Scientist: How does a small protein hold a surface where greasy, aromatic patches lie among charged side chains and an exposed strand edge? The target is a Rap1a immunity protein domain-containing protein from Paracoccaceae.

Its sequence is: MKIRFLAPAALALGLSATLPAHADLVIQGRAAQALQCSALLYMVSDELYSAGYISKGDLDWAQSAAVVMLDHVPGTDEQKAQAMVQRFQKIFATRSLPDLMKEFDKTAPWCKKNFL

The starting minibinder, of 75 residues, is: SPPSIPERAMLRAGGRRRGAANVPNVDKLVLAFSVLAIDEDDDEEGRAKVAEWRARRAAEGEADDPDFDDDPVRV

Computed backbone of the complex, before any changes:
């Protein structure tokens, strides 16, 4: 096959060599733990900053760290955002603020050790 | 800077909690956050904060493996 046939096929092969179709991504096990860690860090840092207990610099660090934890989660940025939406919605529906803060206190060192 | 994945997801989830007036044990939580955020491993102040945090957890009998919500997510 001559190179002239590869130009159109290269676009098709490029698509076939790209990320898989994302209709059924399941985030579970260690990736689900990273997702939870990221959600807890983001929510707690947002609350502490809003209440005036941490600086803007601390908040910026926490937001960056939450993104780093998501490097352990598979998928596109949009899939990761959808997974985080589901996590935030579950946390909002199932935790009081005191319970959220207690969960953060218990998990934060483990989350740092495993995903930062 | 552009909004991060967590920030975009928070907005789509229906917003943010207002009022942290009921943040319990704030000093304890700020300590836990400080330990998490320490990048200066050789910093004596940072090491002192880690030691303080570790002593508190020992005195309270805190364990070990956290109780995680690691339920699978389908997207």
């Amino acid at each position: 096959m001559k190179i002239r046939f590869l130009a159109p096929a290269a676009l098709a092969l490029g698509l076939s060599a790209t990320l898989p179709a994302h209709a059924d991504l399941v985030i579970q096990g260690r990736a689900a733990q990273a997702l939870q860690c990221s959600a807890l860090l983001y929510m707690v840092s947002d609350e502490l900053y809003s209440a005036g207990y941490i600086s803007k610099g601390d908040l910026d660090w926490a937001q960056s760290a939450a993104v780093v934890m998501l490097d352990h989660v598979p998928g596109t940025d949009e899939q990761k955002a959808q997974a985080m939406v589901q996590r935030f919605q579950k946390i909002f529906a199932t935790r009081s603020l005191p319970d959220l803060m207690k969960e953060f206190d218990k998990t934060a060192p483990w989350c740092k050790k495993n995903f930062l | 800077s552009p909004p991060s994945i967590p920030e975009r997801a928070m907005l789509r989830a229906g917003g943010r909690r207002r009022g942290a007036a009921n943040v319990p044990n704030v000093d304890k939580l700020v300590l836990a956050f400080s330990v998490l955020a320490i990048d200066e491993d050789d910093d004596e102040e940072g090491r002192a904060k880690v030691a303080e945090w570790r002593a508190r957890r020992a005195a309270e009998g805190e364990a070990d493996d956290p109780d995680f919500d690691d339920d699978p997510v389908r997207v």

Colleague: It lays helices against the greasy patches, meets basic residues with an acidic loop, and pairs its tail with the strand. Every structure and every verdict on binding here is computed rather than measured. Each mutant is built on the best design so far, the reference, and compared with it.

Scientist: Take M to F at position 10, in the binder's first helix, where methionine rests against target Y42, F88 and F92. Is predicted binding better, worse or the same?

Colleague: Better, and this becomes the reference. F10 keeps those neighbours and adds target M43. A rigid ring probably fills this aromatic patch more fully.

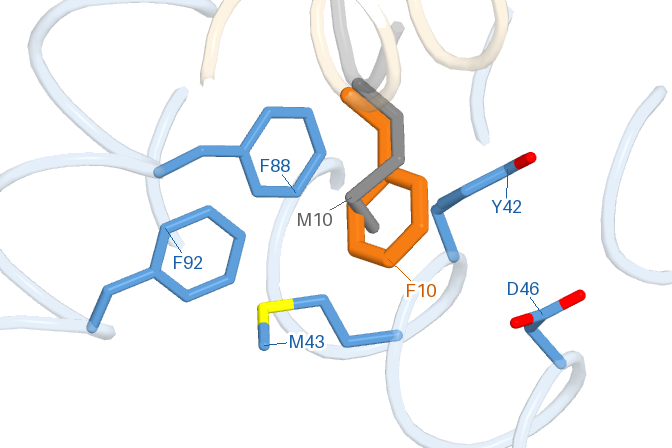
M to F at position 10 near target Y42, M43, F88 and F92, with the old side chain gray, the new one orange and target residues blue. In every panel, a dashed line is a polar contact in that particular model; only those that persist from model to model count as bonds in the text.

Scientist: Loop residues G15 and D64 graze target F92 and W110, respectively. Would G to S at position 15 with D to V at position 64 be a step backward?

Colleague: Yes, predicted binding worsens sharply, so neither is kept. No reliable bound arrangement emerges. Such faint contacts don't explain the loss, and either change could be responsible.

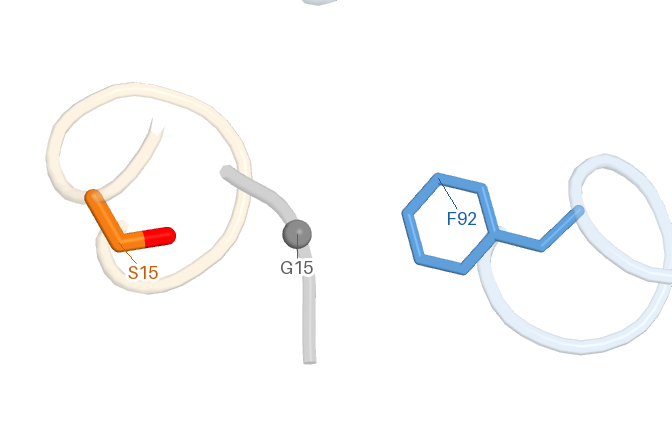
G to S at position 15, overlaid on the reference pose near target F92.

Scientist: In the second helix, L36 nestles among target W61, F104, A108 and K112, its backbone bonding to K112. Does L to A at position 36 weaken or strengthen the modelled association?

Colleague: It weakens it greatly, and leucine stays. The binder can't be placed with confidence, probably because alanine is too short to fill that hydrophobic pocket.

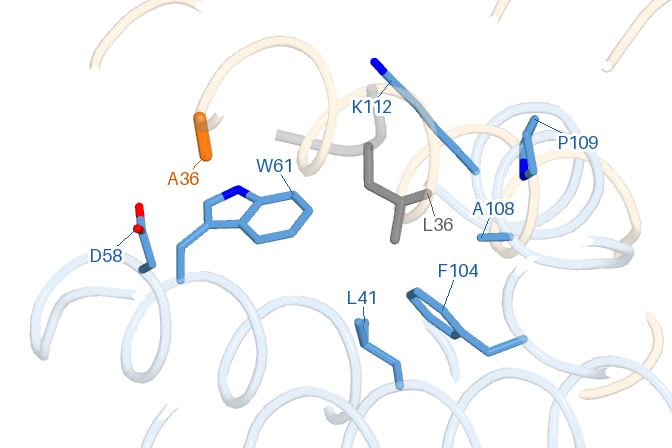
L to A at position 36, overlaid on the reference pose near target W61, F104, A108 and K112.

Scientist: Binder E62 lies near the like charge of target D105, and binder P72 touches target Q28. How would you describe the impact of E to R at position 62 with P to S at position 72?

Colleague: Strongly negative, the prediction says, and both are dropped. There's no dependable complex to inspect. Relieving repulsion sounds helpful, but either change might disturb the loop they share.

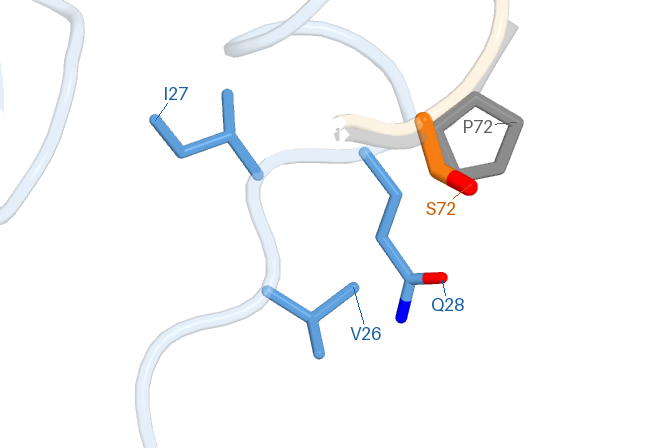
P to S at position 72, near target V26, I27 and Q28.

Scientist: Now pair E to R at position 62 with V to F at position 75. The binder's terminal valine pairs its backbone with target L25 and tucks against L25, Q79, Q82 and A83. Better, worse or the same?

Colleague: Far worse in prediction, with no trustworthy pose, so the reference stands. Phenylalanine may be too bulky. Suspicion also falls on R62, common to both mutants, though it never appears alone.

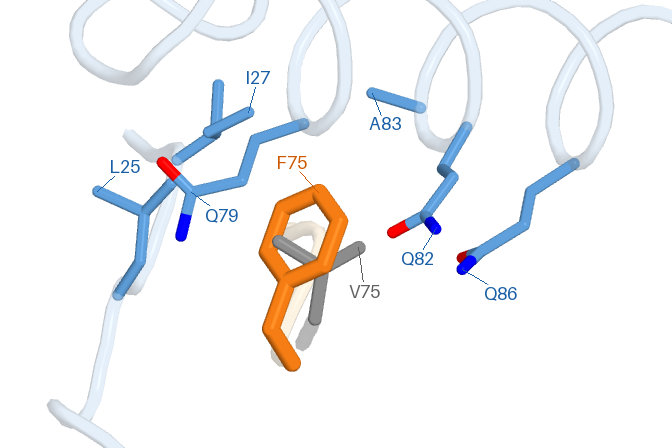
V to F at position 75, near target L25, Q79, Q82 and A83.

Scientist: R57, in the binder's third helix, only brushes target D105 and K106. Would R to E at position 57 be a step backward?

Colleague: Yes, a large predicted one, so arginine stays. No convincing pose remains. I'd infer that another acid is unwelcome near target D105, since the light contacts alone explain little.

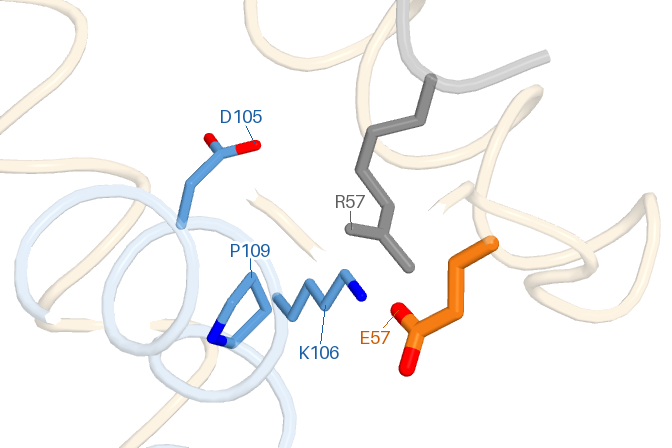
R to E at position 57, overlaid on the reference pose near target D105 and K106.

Scientist: The binder's loop residue D70 leans on target A32 and Q33. Does D to F at position 70 weaken or strengthen the predicted association?

Colleague: It does neither, and isn't kept. The ring reaches target Q36, but binder F68 loses that contact and binder D69 loses salt bridges to target R87 and K90. Gains and losses may cancel.

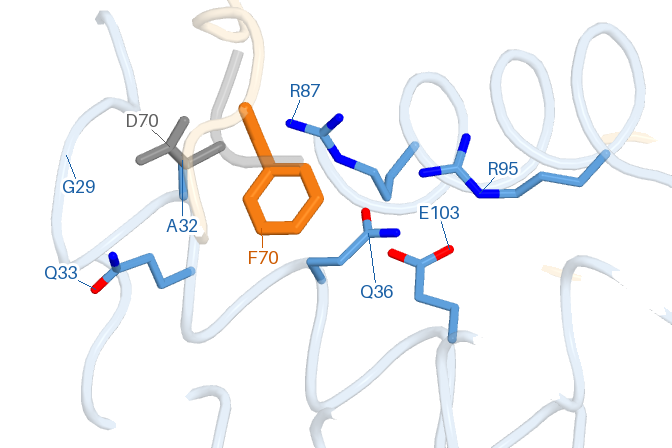
D to F at position 70, near target A32, Q33 and Q36.

Scientist: R18, in a binder loop, skims target E47. What is the impact of R to S at position 18?

Colleague: Most likely negligible for predicted binding, and the reference holds. Serine finds no lasting contact, suggesting that arginine contributes little in this setting.

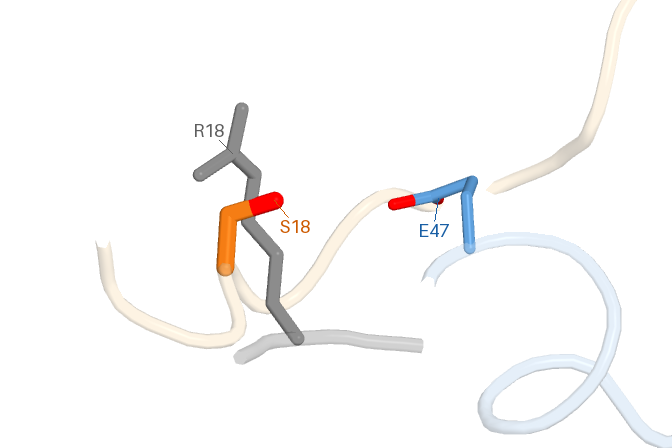
R to S at position 18, near target E47.

Scientist: Binder D71 and R74 form salt bridges with target K90 and D24, and backbone hydrogen bonds with R87 and Q86, respectively. Is D to E at position 71 with R to K at position 74 better, worse or the same?

Colleague: About the same, as computed, so neither carries forward. Those interactions all persist, presumably because each change preserves its charge.

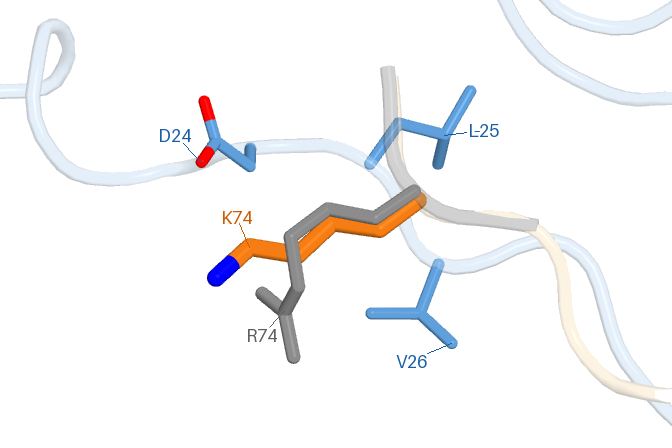
R to K at position 74, near target D24, L25 and V26.

Scientist: Binder I5 sits against target L70, D77, K80 and A81, while binder A20 just reaches target E47, A51 and L97. Would I to W at position 5 with A to Y at position 20 be a step backward?

Colleague: Yes, predicted binding worsens, and both are dropped. W5 keeps the same neighbours and Y20 settles against target E47 and L97, but binder P6 loses target A66, V67 and L70. Tryptophan may displace the first helix, though the effects can't be separated.

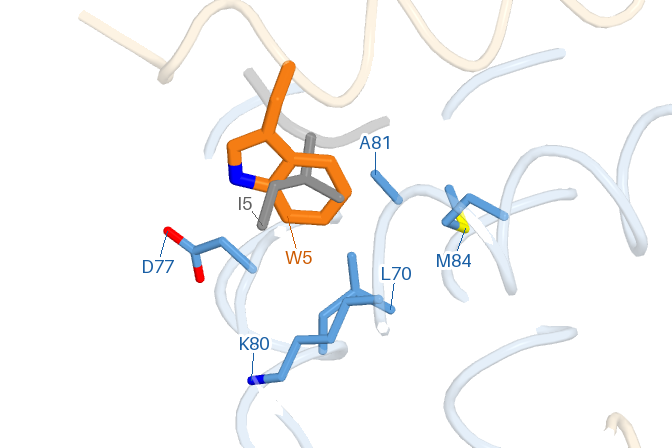
I to W at position 5, near target L70, D77, K80 and A81.

Scientist: Back to binder R18 and its glancing contact with target E47. Does R to A at position 18 weaken or strengthen the association?

Colleague: Neither, in the prediction, so arginine remains. Alanine touches target E47 and its backbone hydrogen-bonds to D46 and S50. As with serine, the long side chain seems dispensable in this reference.

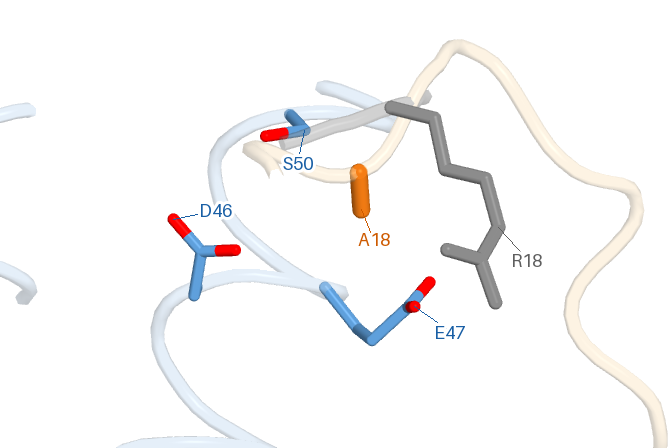
R to A at position 18, near target D46, E47 and S50.

Scientist: L29, in the binder's second helix, lies against target M101. How would you describe the impact of L to Y at position 29?

Colleague: Positive for predicted binding, making this the reference. Tyrosine keeps target M101 and extends to K102 and D105. Binder R18 also now engages target E47, R95 and L97, so both the broader ring and a resettled loop may contribute.

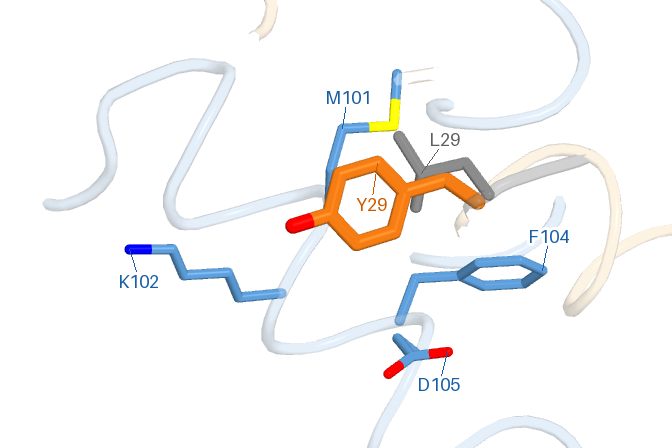
L to Y at position 29, near target M101, K102 and D105.

Scientist: Binder I38 bonds through its backbone to target K112. Binder W53, in the third helix, hydrogen-bonds to target D105 and rests on P109. Is I to V at position 38 with W to Y at position 53 better, worse or the same?

Colleague: Better, as modelled, and both join the reference. V38 keeps the backbone bond, while binder Y53 stays on target P109 and bonds to the backbone of D105. The smaller ring may fit more comfortably, but neither change can take sole credit.

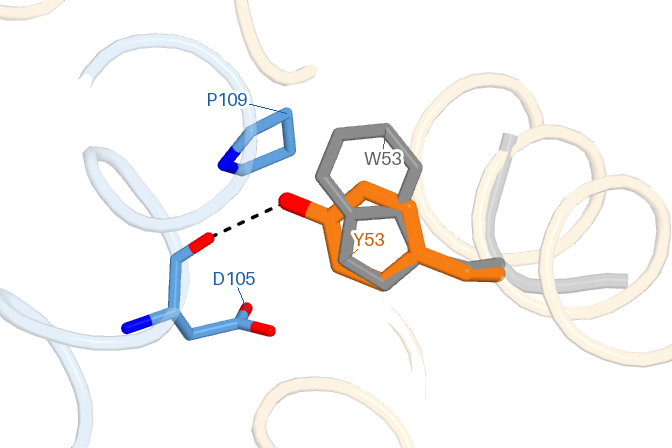
W to Y at position 53, near target D105 and P109.

Scientist: Binder F10 sits among target Y42, M43, F88 and F92. Would F to Y at position 10 be a step backward?

Colleague: No, the prediction is more like standing still, and F10 stays. Tyrosine meets the same residues, suggesting that the ring matters and the hydroxyl adds little.

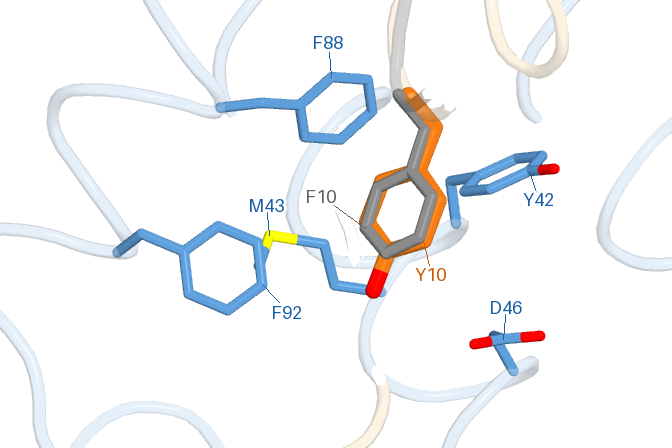
F to Y at position 10, near target Y42, M43, F88 and F92.

Scientist: A37 ends the binder's second helix, touching target W61. Does A to I at position 37 weaken or strengthen the computed association?

Colleague: It does neither, so alanine remains. Isoleucine adds target D58, while binder F33 gains target L48 and loses W61. The extra bulk seems merely to redistribute the packing.

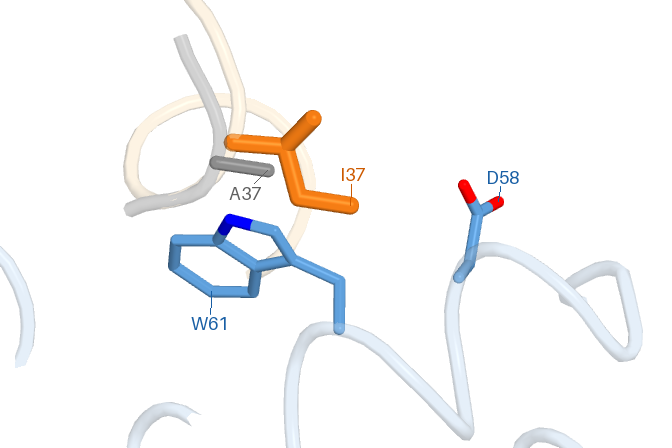
A to I at position 37, near target D58 and W61.

Scientist: In the binder's helices, A13 touches target V85, and the backbone of V35 bonds to target K112. What is the impact of A to I at position 13 with V to D at position 35?

Colleague: Negative, by the prediction, and neither is kept. I13 adds target F88, Q89 and F92, and D35 retains the backbone bond. Yet binder F10 loses target M43, and binder Y53 loses target D105 and P109. Either change might shift the helices at the expense of established contacts.

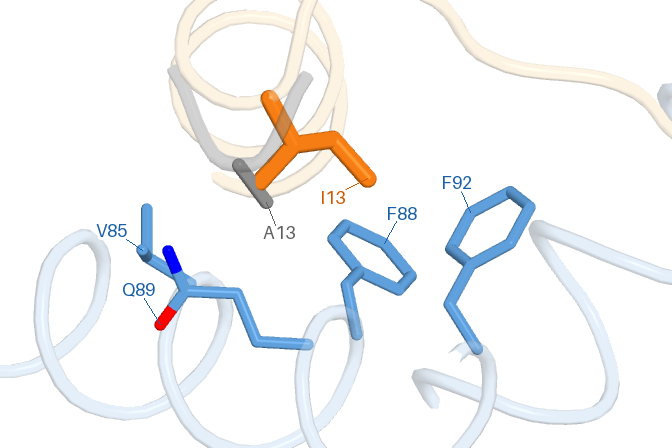
A to I at position 13, near target V85, F88, Q89 and F92.

Scientist: Binder Y53 rests on target P109 and bonds to the backbone of D105. Is Y to F at position 53 better, worse or the same?

Colleague: The same in predicted binding, so tyrosine stays. Phenylalanine keeps the packing and loses the bond, while binder R57 takes up a bond to that backbone. The hydroxyl appears replaceable.

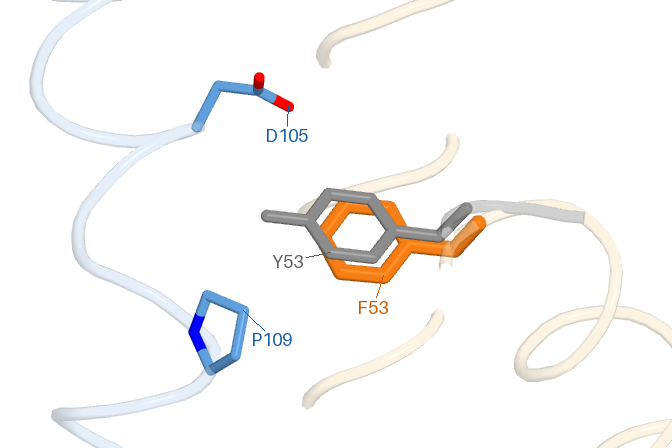
Y to F at position 53, near target D105 and P109.

Scientist: Binder L36 is now surrounded by target L41, W61, F104, A108 and K112. Would L to M at position 36 be a step backward?

Colleague: No, predicted binding stands still, and leucine is retained. Methionine reaches the same residues. Set beside the alanine mutant, this suggests the pocket needs hydrophobic bulk but tolerates different shapes.

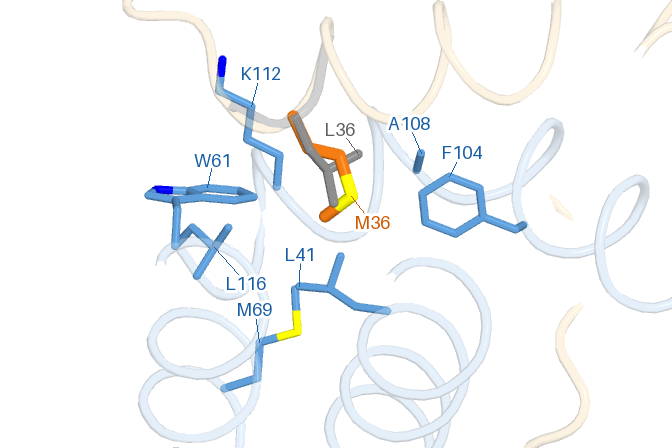
L to M at position 36, near target L41, W61, F104 and A108.

Scientist: Binder V35 meets target K112 through a backbone hydrogen bond. Does V to G at position 35 weaken or strengthen the modelled association?

Colleague: It weakens it severely, so valine stays. No credible bound pose is found. Glycine could make the same bond, so the contact doesn't explain this; its flexibility may loosen the helix carrying binder F33 and L36.

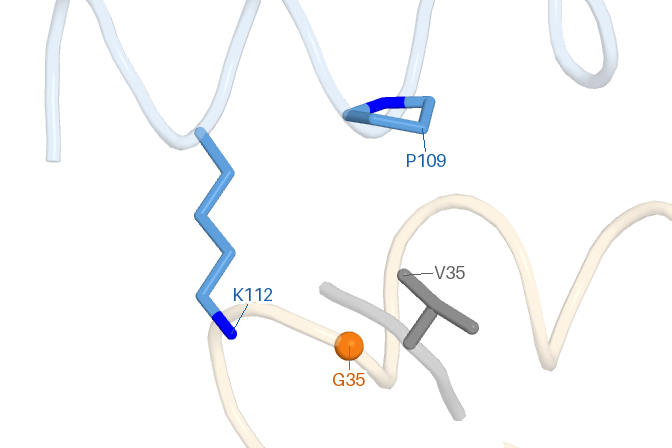
V to G at position 35, overlaid on the reference pose near target P109 and K112.

Scientist: Which design ranks highest overall?

Colleague: The one combining M to F at position 10, L to Y at position 29, I to V at position 38 and W to Y at position 53. Its predicted binding is far better than the start's, with a confidently modelled interface.

Its sequence is: SPPSIPERAFLRAGGRRRGAANVPNVDKYVLAFSVLAVDEDDDEEGRAKVAEYRARRAAEGEADDPDFDDDPVRV

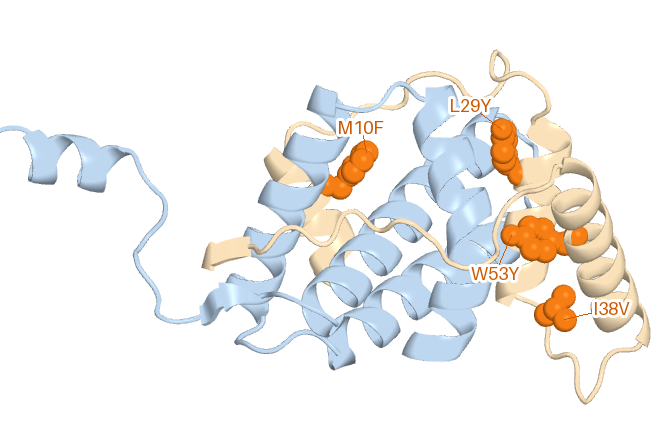
The whole final complex, with the target pale blue, the binder pale orange and side chains that differ from the start as orange spheres.

Scientist: So what does this target want from a binder?

Colleague: The predictions favor phenylalanine or tyrosine at position 10 against target Y42, M43, F88 and F92, and tyrosine at 29 along target M101, K102 and D105. They favor leucine or methionine at 36, beside binder F33, in the pocket around target W61 and F104. Tyrosine or phenylalanine at 53 suits target P109, in designs that also carry valine at 38.

Around these, the best model has binder R56 and R57 facing target D105, and binder D69 and D71 facing the target's basic patch of R87, K90 and R95. Binder V73 and V75 pair with the target strand, while backbone groups at 35 and 38 hold target K112.

The predictions argue against alanine at 36, glycine at 35 and glutamate at 57. Extra bulk at 5, 13, 20 or 75, aspartate at 35, and the loop changes at 15, 62, 64 and 72 are suspect, though seen only in pairs. Larger side chains appear to pay when they extend the packing without dislodging the anchors already in place.